The target is 3-hydroxybutyryl-CoA dehydrogenase from Bacillales, possibly a single domain of it.

Target sequence: MDFQNITIAGSGVLGSQIAYQTAFKGFHVYVYDISAEAIEQAKERISGLKARYRKDLGATEQEVDAAYNRISFSDDLGQAVASADLVIEAIPEVVSIKTDFYQKLGKLAPKKNGLCNELIDPTAKPVC

Starting minibinder: MKTLKEVLEFVFEKLAEDPGIKTVTFWVPKPDDDRARFDVLDAFPDVRVYVSDGGMRIELRAAQ

The predicted pose of the binder on its target:
């Protein structure tokens, strides 16, 4: 099975780098963050990566533009994850922010994308 | 070529460089396809993998 649709939750420095690299490799990408302001900052951050990919990886202008065009942006988590084959969460280690994200994800994701087992401890029993 | 392994390798490399983020969590929907689970374990045998009715969650931690 080939993964096609990948959602990056969290658009800080790491999340934006993951998003653009993932799109550069040919995946369709959604970038999710909690506000329109964060999304605008993410667009600016990701646009700056085009120049680095041209210089450091020898990518053509067409390749870097195609990668950017594979990225959609949303501050609506349900929209961002509706078609996701994979969700990559790169949210800062702040308990309230992570908790809020996973509560929303559990309510909005399709039944197959539920968050019943959010425990990190591998010895913990699944909870649903 | 698009492979999940290439994405995971990039994430692992960048996670070690970012001081503000210590873990990255992957959530893999699990409709009927165990191949994603095996592909991840083959690429990163030392990662923690959690499996549930709703999907597979993979946690990468920064090296300590």
């Amino acid at each position: 099975m080939d993964f096609q649709n990948i959602t990056i939750a969290g658009s800080g420095v790491l999340g934006s780098q993951i998003a653009y690299q993932t799109a550069f490799k040919g995946f369709h990408v959604y970038v999710y963050d909690i506000s329109a302001e964060a999304i605008e900052q993410a667009k600016e951050r990701i646009s700056g990566l085009k120049a680095r990919y041209r210089k450091d990886l020898g990518a053509t202008e067409q390749e870097v533009d195609a990668a950017y065009n594979r990225i959609s942006f949303s501050d609506d988590l349900g929209q961002a994850v509706a078609s996701a084959d994979l969700v990559i969460e790169a949210i800062p280690e702040v308990v309230s922010i992570k908790t809020d994200f996973y509560q929303k994800l559990g309510k909005l994701a399709p039944k197959k994308n539920g968050l019943c087992n959010e425990l990190i401890d591998p010895t913990a029993k699944p909870v649903c | 070529m698009k492979t999940l392994k290439e994405v995971l390798e990039f994430v692992f490399e960048k996670l070690a460089e970012d001081p503000g983020i210590k873990t990255v969590t992957f959530w893999v929907p699990k409709p009927d396809d165990d191949r994603a689970r095996f592909d991840v374990l083959d690429a990163f045998p030392d990662v923690r993998v959690y499996v549930s009715d709703g999907g597979m969650r993979i946690e990468l931690r920064a090296a300590q």

All structures and binding outcomes here are computed predictions, with no experiment behind them.

The first trial makes the substitution R35E in the binder's second helix, where R35 has no steady contact with the target. The thing to know about R35E is that it is predicted to leave the interaction alone. E35 finds no partner either, which probably explains why reversing the charge matters so little. The starting design remains the template, the best design so far and the basis for the next trial.

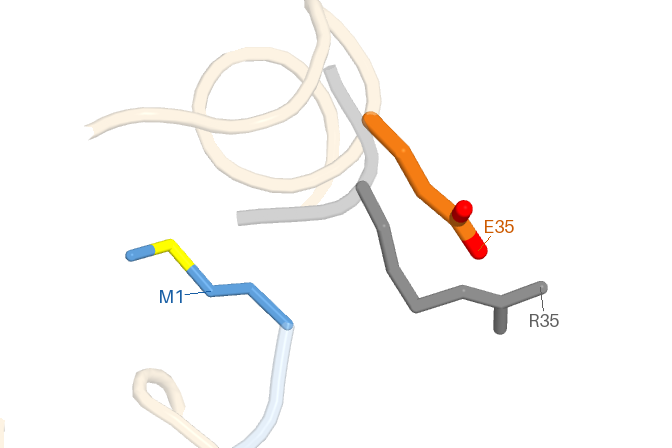
R35E near target M1, with the old side chain in gray, the new one in orange and target residues in blue. The close-ups each come from a single predicted structure, whose polar contacts are dashed; the text goes by what most predictions agree on, which may be fewer bonds.

Next, K22Q changes a residue in the binder's first strand that only grazes target E93. Introduced into this binder, K22Q is a neutral change for predicted binding. Glutamine rests more fully against E93, but perhaps this only makes up for losing a positive charge near an acid. The template keeps K22.

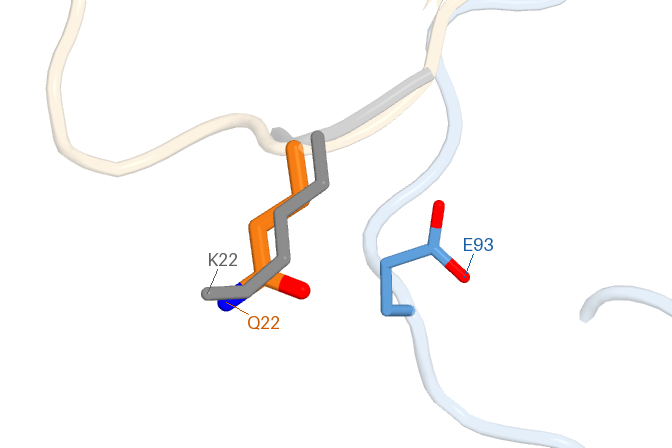
K22Q beside target E93.

On the same strand, W27 lies against target V87 and shares a backbone hydrogen bond with it. With W27I applied, binding is predicted to be enhanced. I27 keeps both contacts and adds target Y102, although binder P29 loses touch with target D85. Isoleucine branches at its beta carbon, a shape that favors strands, and it may fit here more easily than a bulky indole. W27I enters the template.

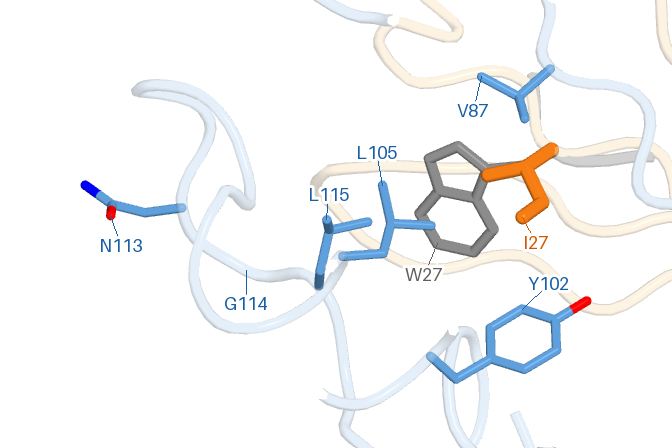
W27I among target V87, Y102, L105, N113, G114 and L115.

V51R alters the binder's second strand, where V51 makes no lasting target contact. No effect on affinity is expected. The arginine just reaches target V127 and C128, and binder K14 picks up target L14, but these additions seem too marginal to matter. The template is unchanged.

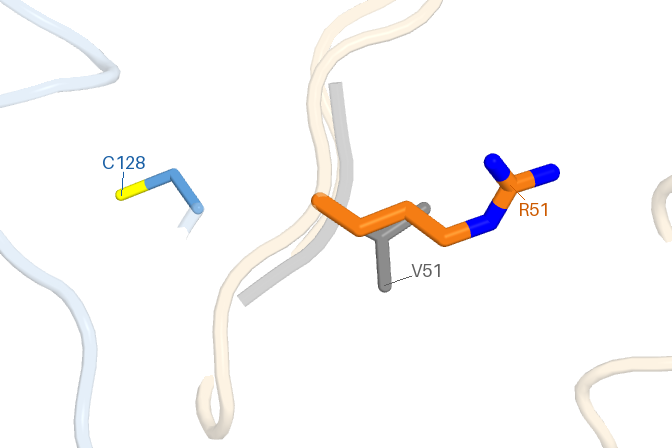
V51R near target C128.

F26N replaces a first-strand phenylalanine that sits against target L86 and I88. This substitution is predicted to weaken the interaction greatly, and the binder can no longer be placed on the target with confidence. A small polar amide is probably a poor cover for two hydrophobic side chains. F26 stays.

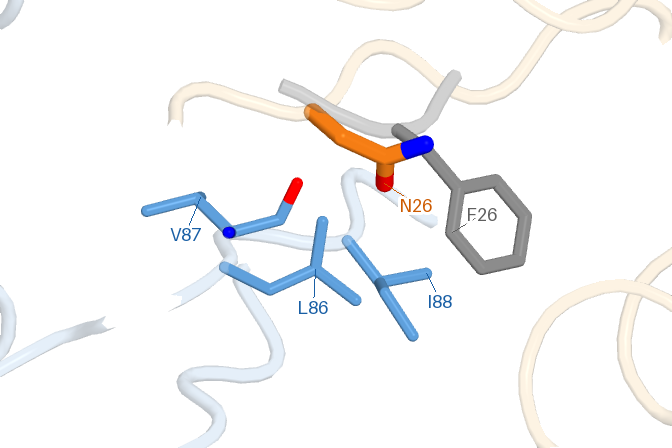
F26N facing target L86, V87 and I88.

The next trial combines V11I, V24F and S52F. In the binder's first helix, V11 touches target I18; in its first strand, V24 brushes target L14, I88, E89 and A90; and in its second, S52 hydrogen-bonds to the backbone of target G114. Together they are a major setback for predicted binding, leaving no reliable model of the complex. All three add bulk, so crowding is plausible, and S52F also removes a hydroxyl. No single substitution can be blamed, and none is kept.

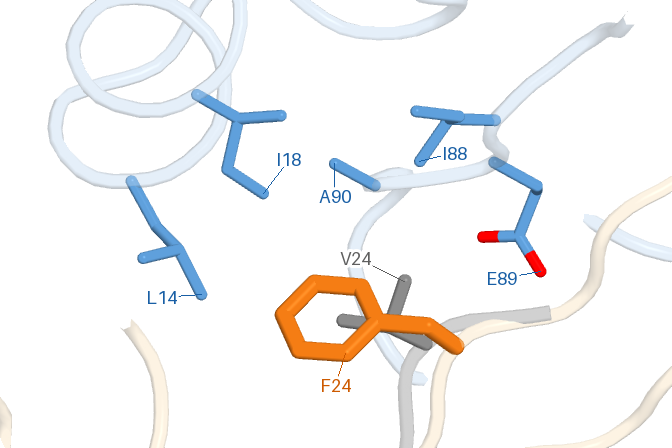
V24F among target L14, I18, I88, E89 and A90.

F38, in the binder's second helix, has no regular partner on the target. With F38R applied, binding is presumably maintained. Arginine also stays clear of the target, so its chemistry likely matters little, though binder P29 regains target D85. The template does not change.

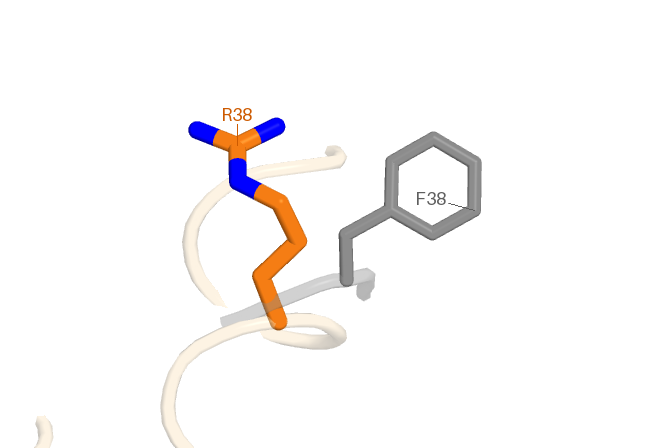
F38R, with no target residue close enough to be drawn.

F10I shrinks a first-helix residue that leans on target Q17, I18 and Q21. The predicted effect on affinity is negligible. I10 touches target Q21 and K25, while binder K14 gains target I18 and Q21, and binder V7 gains target L86. The contacts appear to be redistributed without net benefit, and the template retains F10.

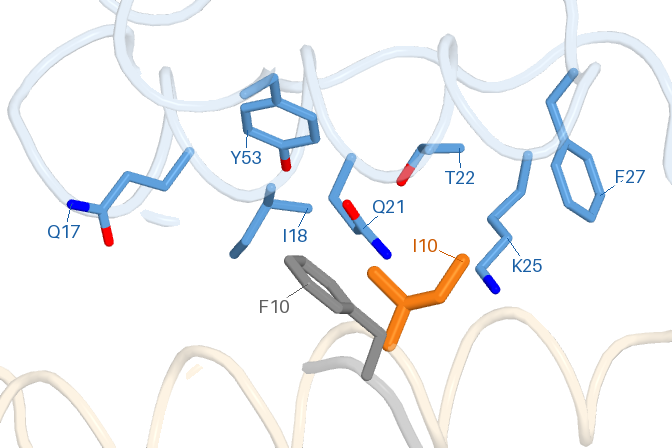
F10I with target Q17, I18, Q21, T22, K25, F27 and Y53.

K14V and D32M are tried together. K14, in the binder's first helix, skims target L14 and Q17, while D32, in a loop, has no steady contact. The thing to know about this pair is that it strengthens the modelled interaction. V14 settles against target Q17 and Q21, and M32 against target M1 and F3. Binder F10 shifts from target I18 toward T22 and K25, among other rearrangements. Replacing two charges with nonpolar groups may bury more surface, but their contributions cannot be separated. Both join the template.

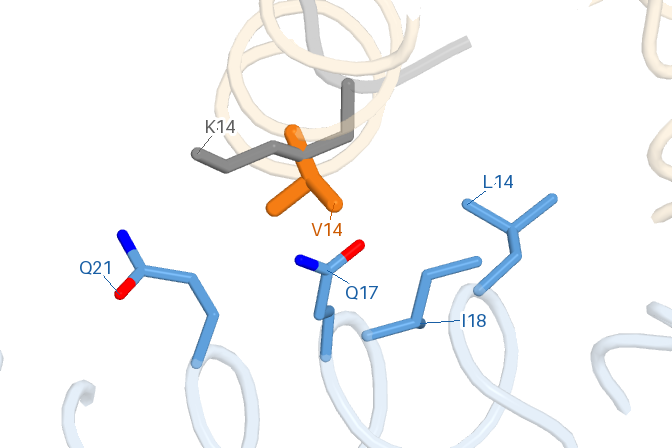
K14V beside target L14, Q17, I18 and Q21.

The following trial makes D18L, F38R and V51R. The binder's loop residue D18 lightly touches target L14 and Q17, F38 has no steady contact, and V51 grazes target V127. Introduced into this binder, the three are an improvement for predicted binding. L18 lies against target V13, L14 and Q17, while the arginines add no contacts. Leucine should suit that largely hydrophobic patch better than a carboxylate. Each arginine was neutral on an earlier template, which points toward D18L, though it is never tested alone. All three are carried forward.

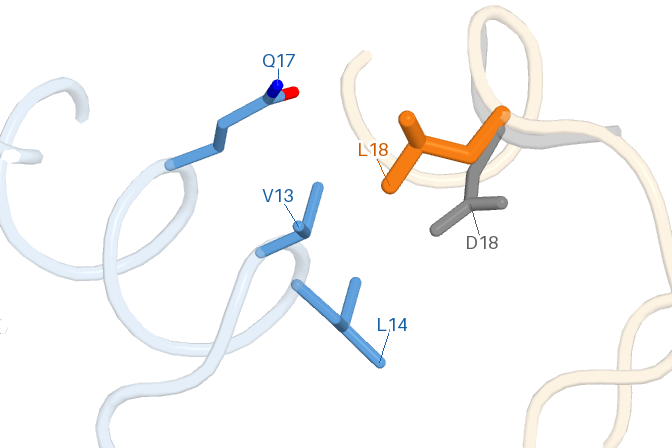
D18L beside target V13, L14 and Q17.

Y50, in the binder's second strand, now hydrogen-bonds to the backbone of target A124 and rests along A124, K125 and P126. With Y50V applied, binding is expected to hold steady. Valine gives up those contacts and merely brushes target E118 and L119, suggesting that the target's tail contributes little here. The template keeps Y50.

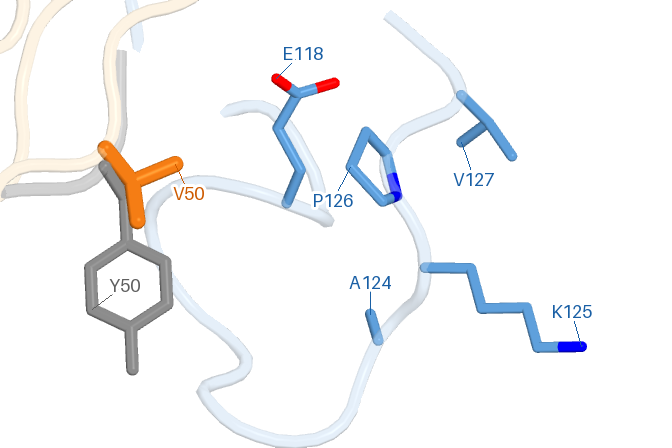
Y50V with target E118, A124, K125, P126 and V127.

F10I returns on the current template, where binder F10 touches target Q21, T22, K25 and F27. Its predicted effect on affinity is beneficial. I10 keeps all four partners, binder E13 gains a hydrogen bond to target Q21, and binder V14 reaches target I18. Binder K2 trades a hydrogen bond with target G26 for one with D2, and binder V24 loses target I18. The smaller side chain may let the helix settle better now that its neighbors have changed. A substitution's value can depend on its background, and this time F10I is adopted.

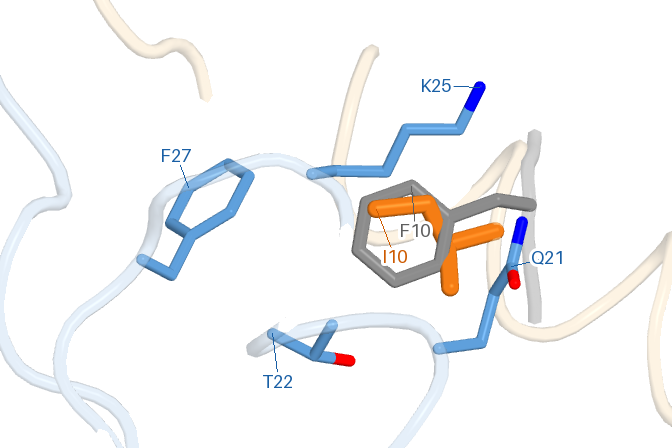
F10I against target Q21, T22, K25 and F27.

K22P puts proline into the binder's first strand, where K22 now contacts target L14. This substitution is predicted to weaken the interaction. P22 still touches L14, but binder L18 loses target Q17. Since glutamine was tolerated earlier, the likely problem is proline's constrained backbone more than the missing charge. K22 stays.

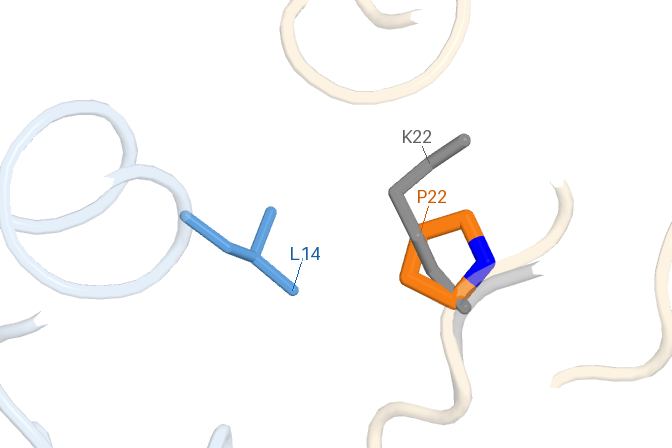
K22P beside target L14.

M56F changes a residue in the binder's third strand that only just meets target L119. It is a severe setback for predicted binding. F56 has no steady contact, binder I27 moves from target I120 toward V87 and Y102, and binder E13 and L18 lose target Q21 and Q17, respectively. The rigid ring may disturb how the binder sits, although the contacts alone do not explain so large a drop. The template keeps M56.

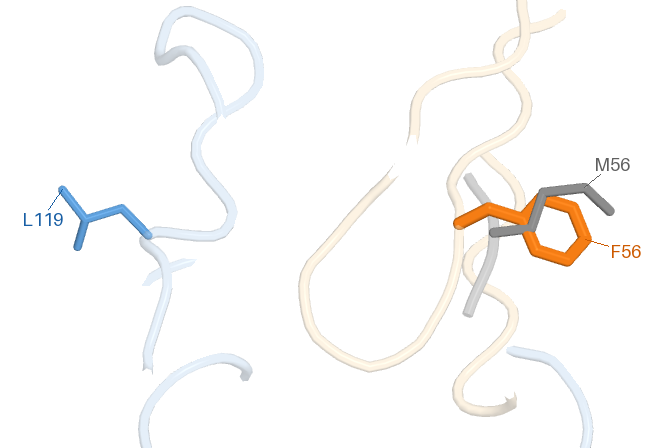
M56F near target L119.

Its neighbor R57 lies along target L119 and P122. With R57V applied, binding is presumably much reduced. Valine retains L119 but not P122, and binder I27 exchanges target I120 for V87. Arginine's long side chain may help hold this stretch of the target in place, though its charge could also matter. R57 is retained.

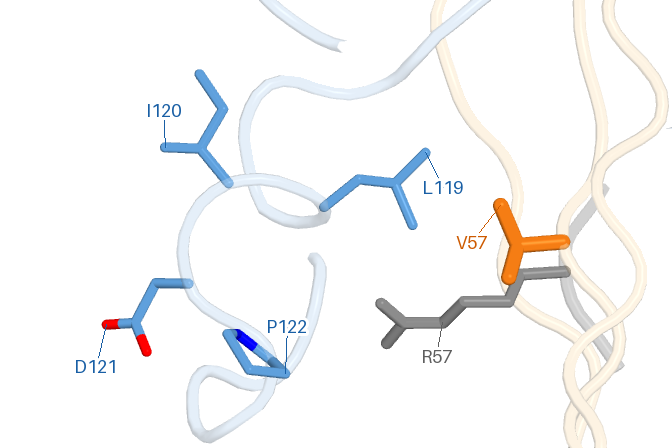
R57V with target L119, I120, D121 and P122.

F26L revisits the binder residue covering target L86 and I88. No effect on affinity is expected. Leucine keeps both partners; elsewhere, binder Y50 gains target K125, while binder V14 and R57 lose target Q21 and P122, respectively. Set beside F26N, this suggests that the position needs hydrophobic bulk but can do without an aromatic ring. The template stays as it is.

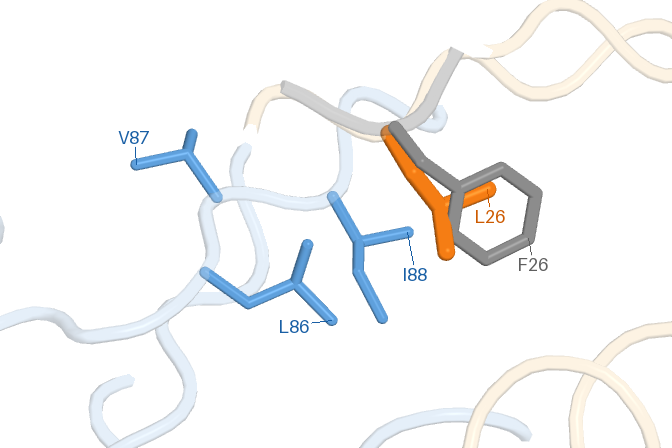
F26L facing target L86, V87 and I88.

P29M changes the loop after the binder's first strand, where P29 touches target D85 and L115. The thing to know about P29M is that it sharply weakens the modelled interaction. Yet methionine keeps both partners, adds target A84, L86, V87 and K112, and forms backbone hydrogen bonds with D85 and N113. Meanwhile, binder E13, I27 and R57 lose target Q21, I120 and P122, respectively. Proline may hold the loop in a shape that serves the wider interface, so more local contact need not help. P29 remains.

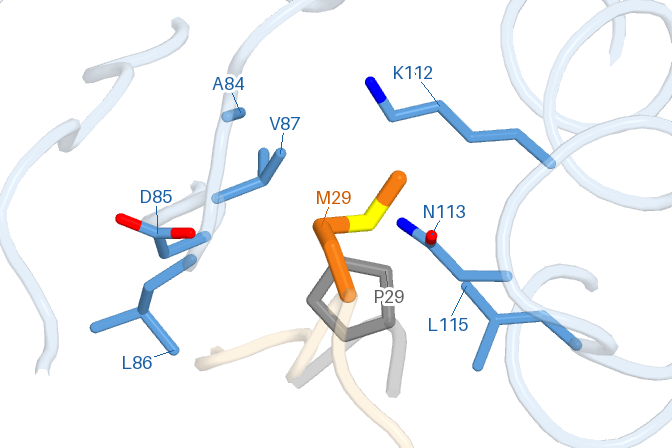
P29M among target A84, D85, L86, V87, K112, N113 and L115.

L4G, F26L and M56H come as a set. L4, in the binder's first helix, contacts target F3 and L86, F26 covers target L86 and I88, and M56 grazes target L119. Introduced together, they are a large setback for predicted binding. G4 scarcely reaches F3, L26 keeps its partners, and H56 has no steady contact. F26L alone was neutral, so suspicion falls on the other two or on the combination. Glycine removes hydrophobic cover and tends to loosen helices, while histidine puts another ring at position 56. None is adopted.

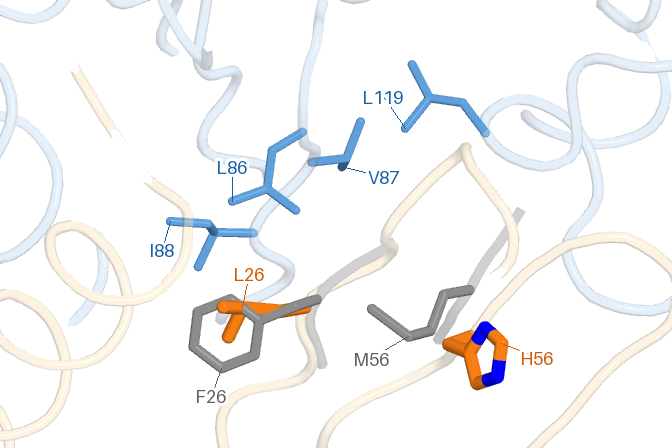
F26L and M56H with target L86, V87, I88 and L119.

S52R lengthens a second-strand residue that now only brushes target L119. With S52R applied, binding is predicted to be reduced. Arginine lies against target E118 and L119, but no salt bridge appears, and binder E13 loses its hydrogen bond to target Q21. This position may prefer a small side chain, which would also fit the earlier set containing S52F. The template keeps S52.

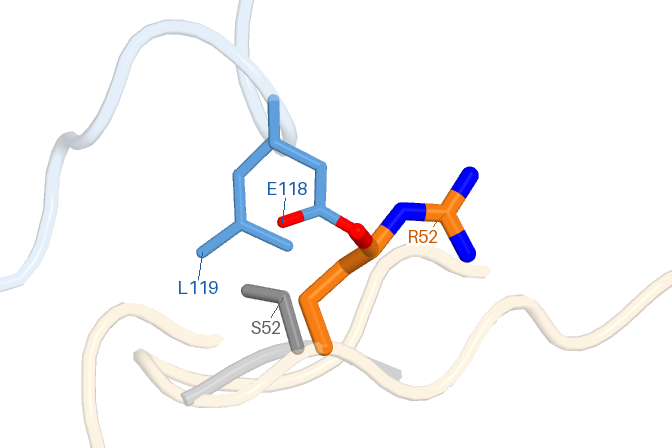
S52R beside target E118 and L119.

The best design overall is the template reached with the second F10I trial. It carries F10I, K14V, D18L, W27I, D32M, F38R and V51R, has a confidently modelled interface, and is predicted to bind far better than the starting design.

Final sequence: MKTLKEVLEIVFEVLAELPGIKTVTFIVPKPMDDRARRDVLDAFPDVRVYRSDGGMRIELRAAQ

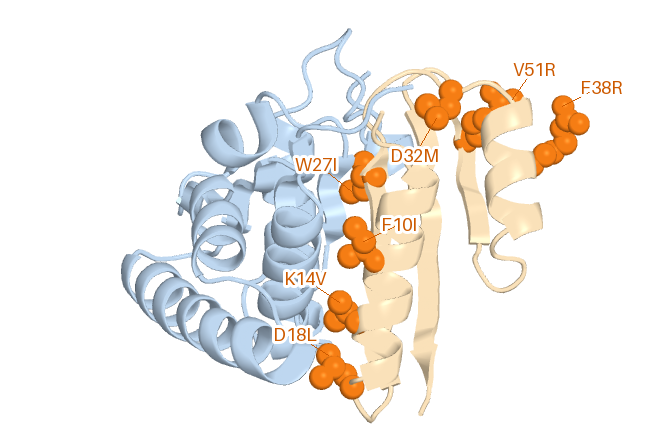
The final complex, with the target in pale blue, the binder in pale orange and side chains that differ from the start as orange spheres.

For this target, the predictions favor a binder that pairs a strand with the target's own and surrounds it with nonpolar side chains. Binder T25 and I27 make backbone hydrogen bonds with target E89 and V87, and T23 hydrogen-bonds to target E93. Position 26 needs a hydrophobic residue such as phenylalanine or leucine over target L86 and I88, and position 27 does better with isoleucine than tryptophan.

Along the target helix running through L14, Q17, I18, Q21 and T22, the favored design presents aliphatic residues at binder positions 10, 11, 14 and 18, with E13 hydrogen-bonding to target Q21. Binder L4, V28 and M32 cover the target's N-terminal M1 and F3, K30 forms a salt bridge with target D85, and R57 lies along target L119 and P122.

The predictions favor keeping binder P29, M56, R57 and a small residue at 52, while positions 35, 38, 50 and 51 tolerate the changes tried. They argue against a small polar residue at 26, proline at 22, and adding bulk at 11, 24 and 52 together.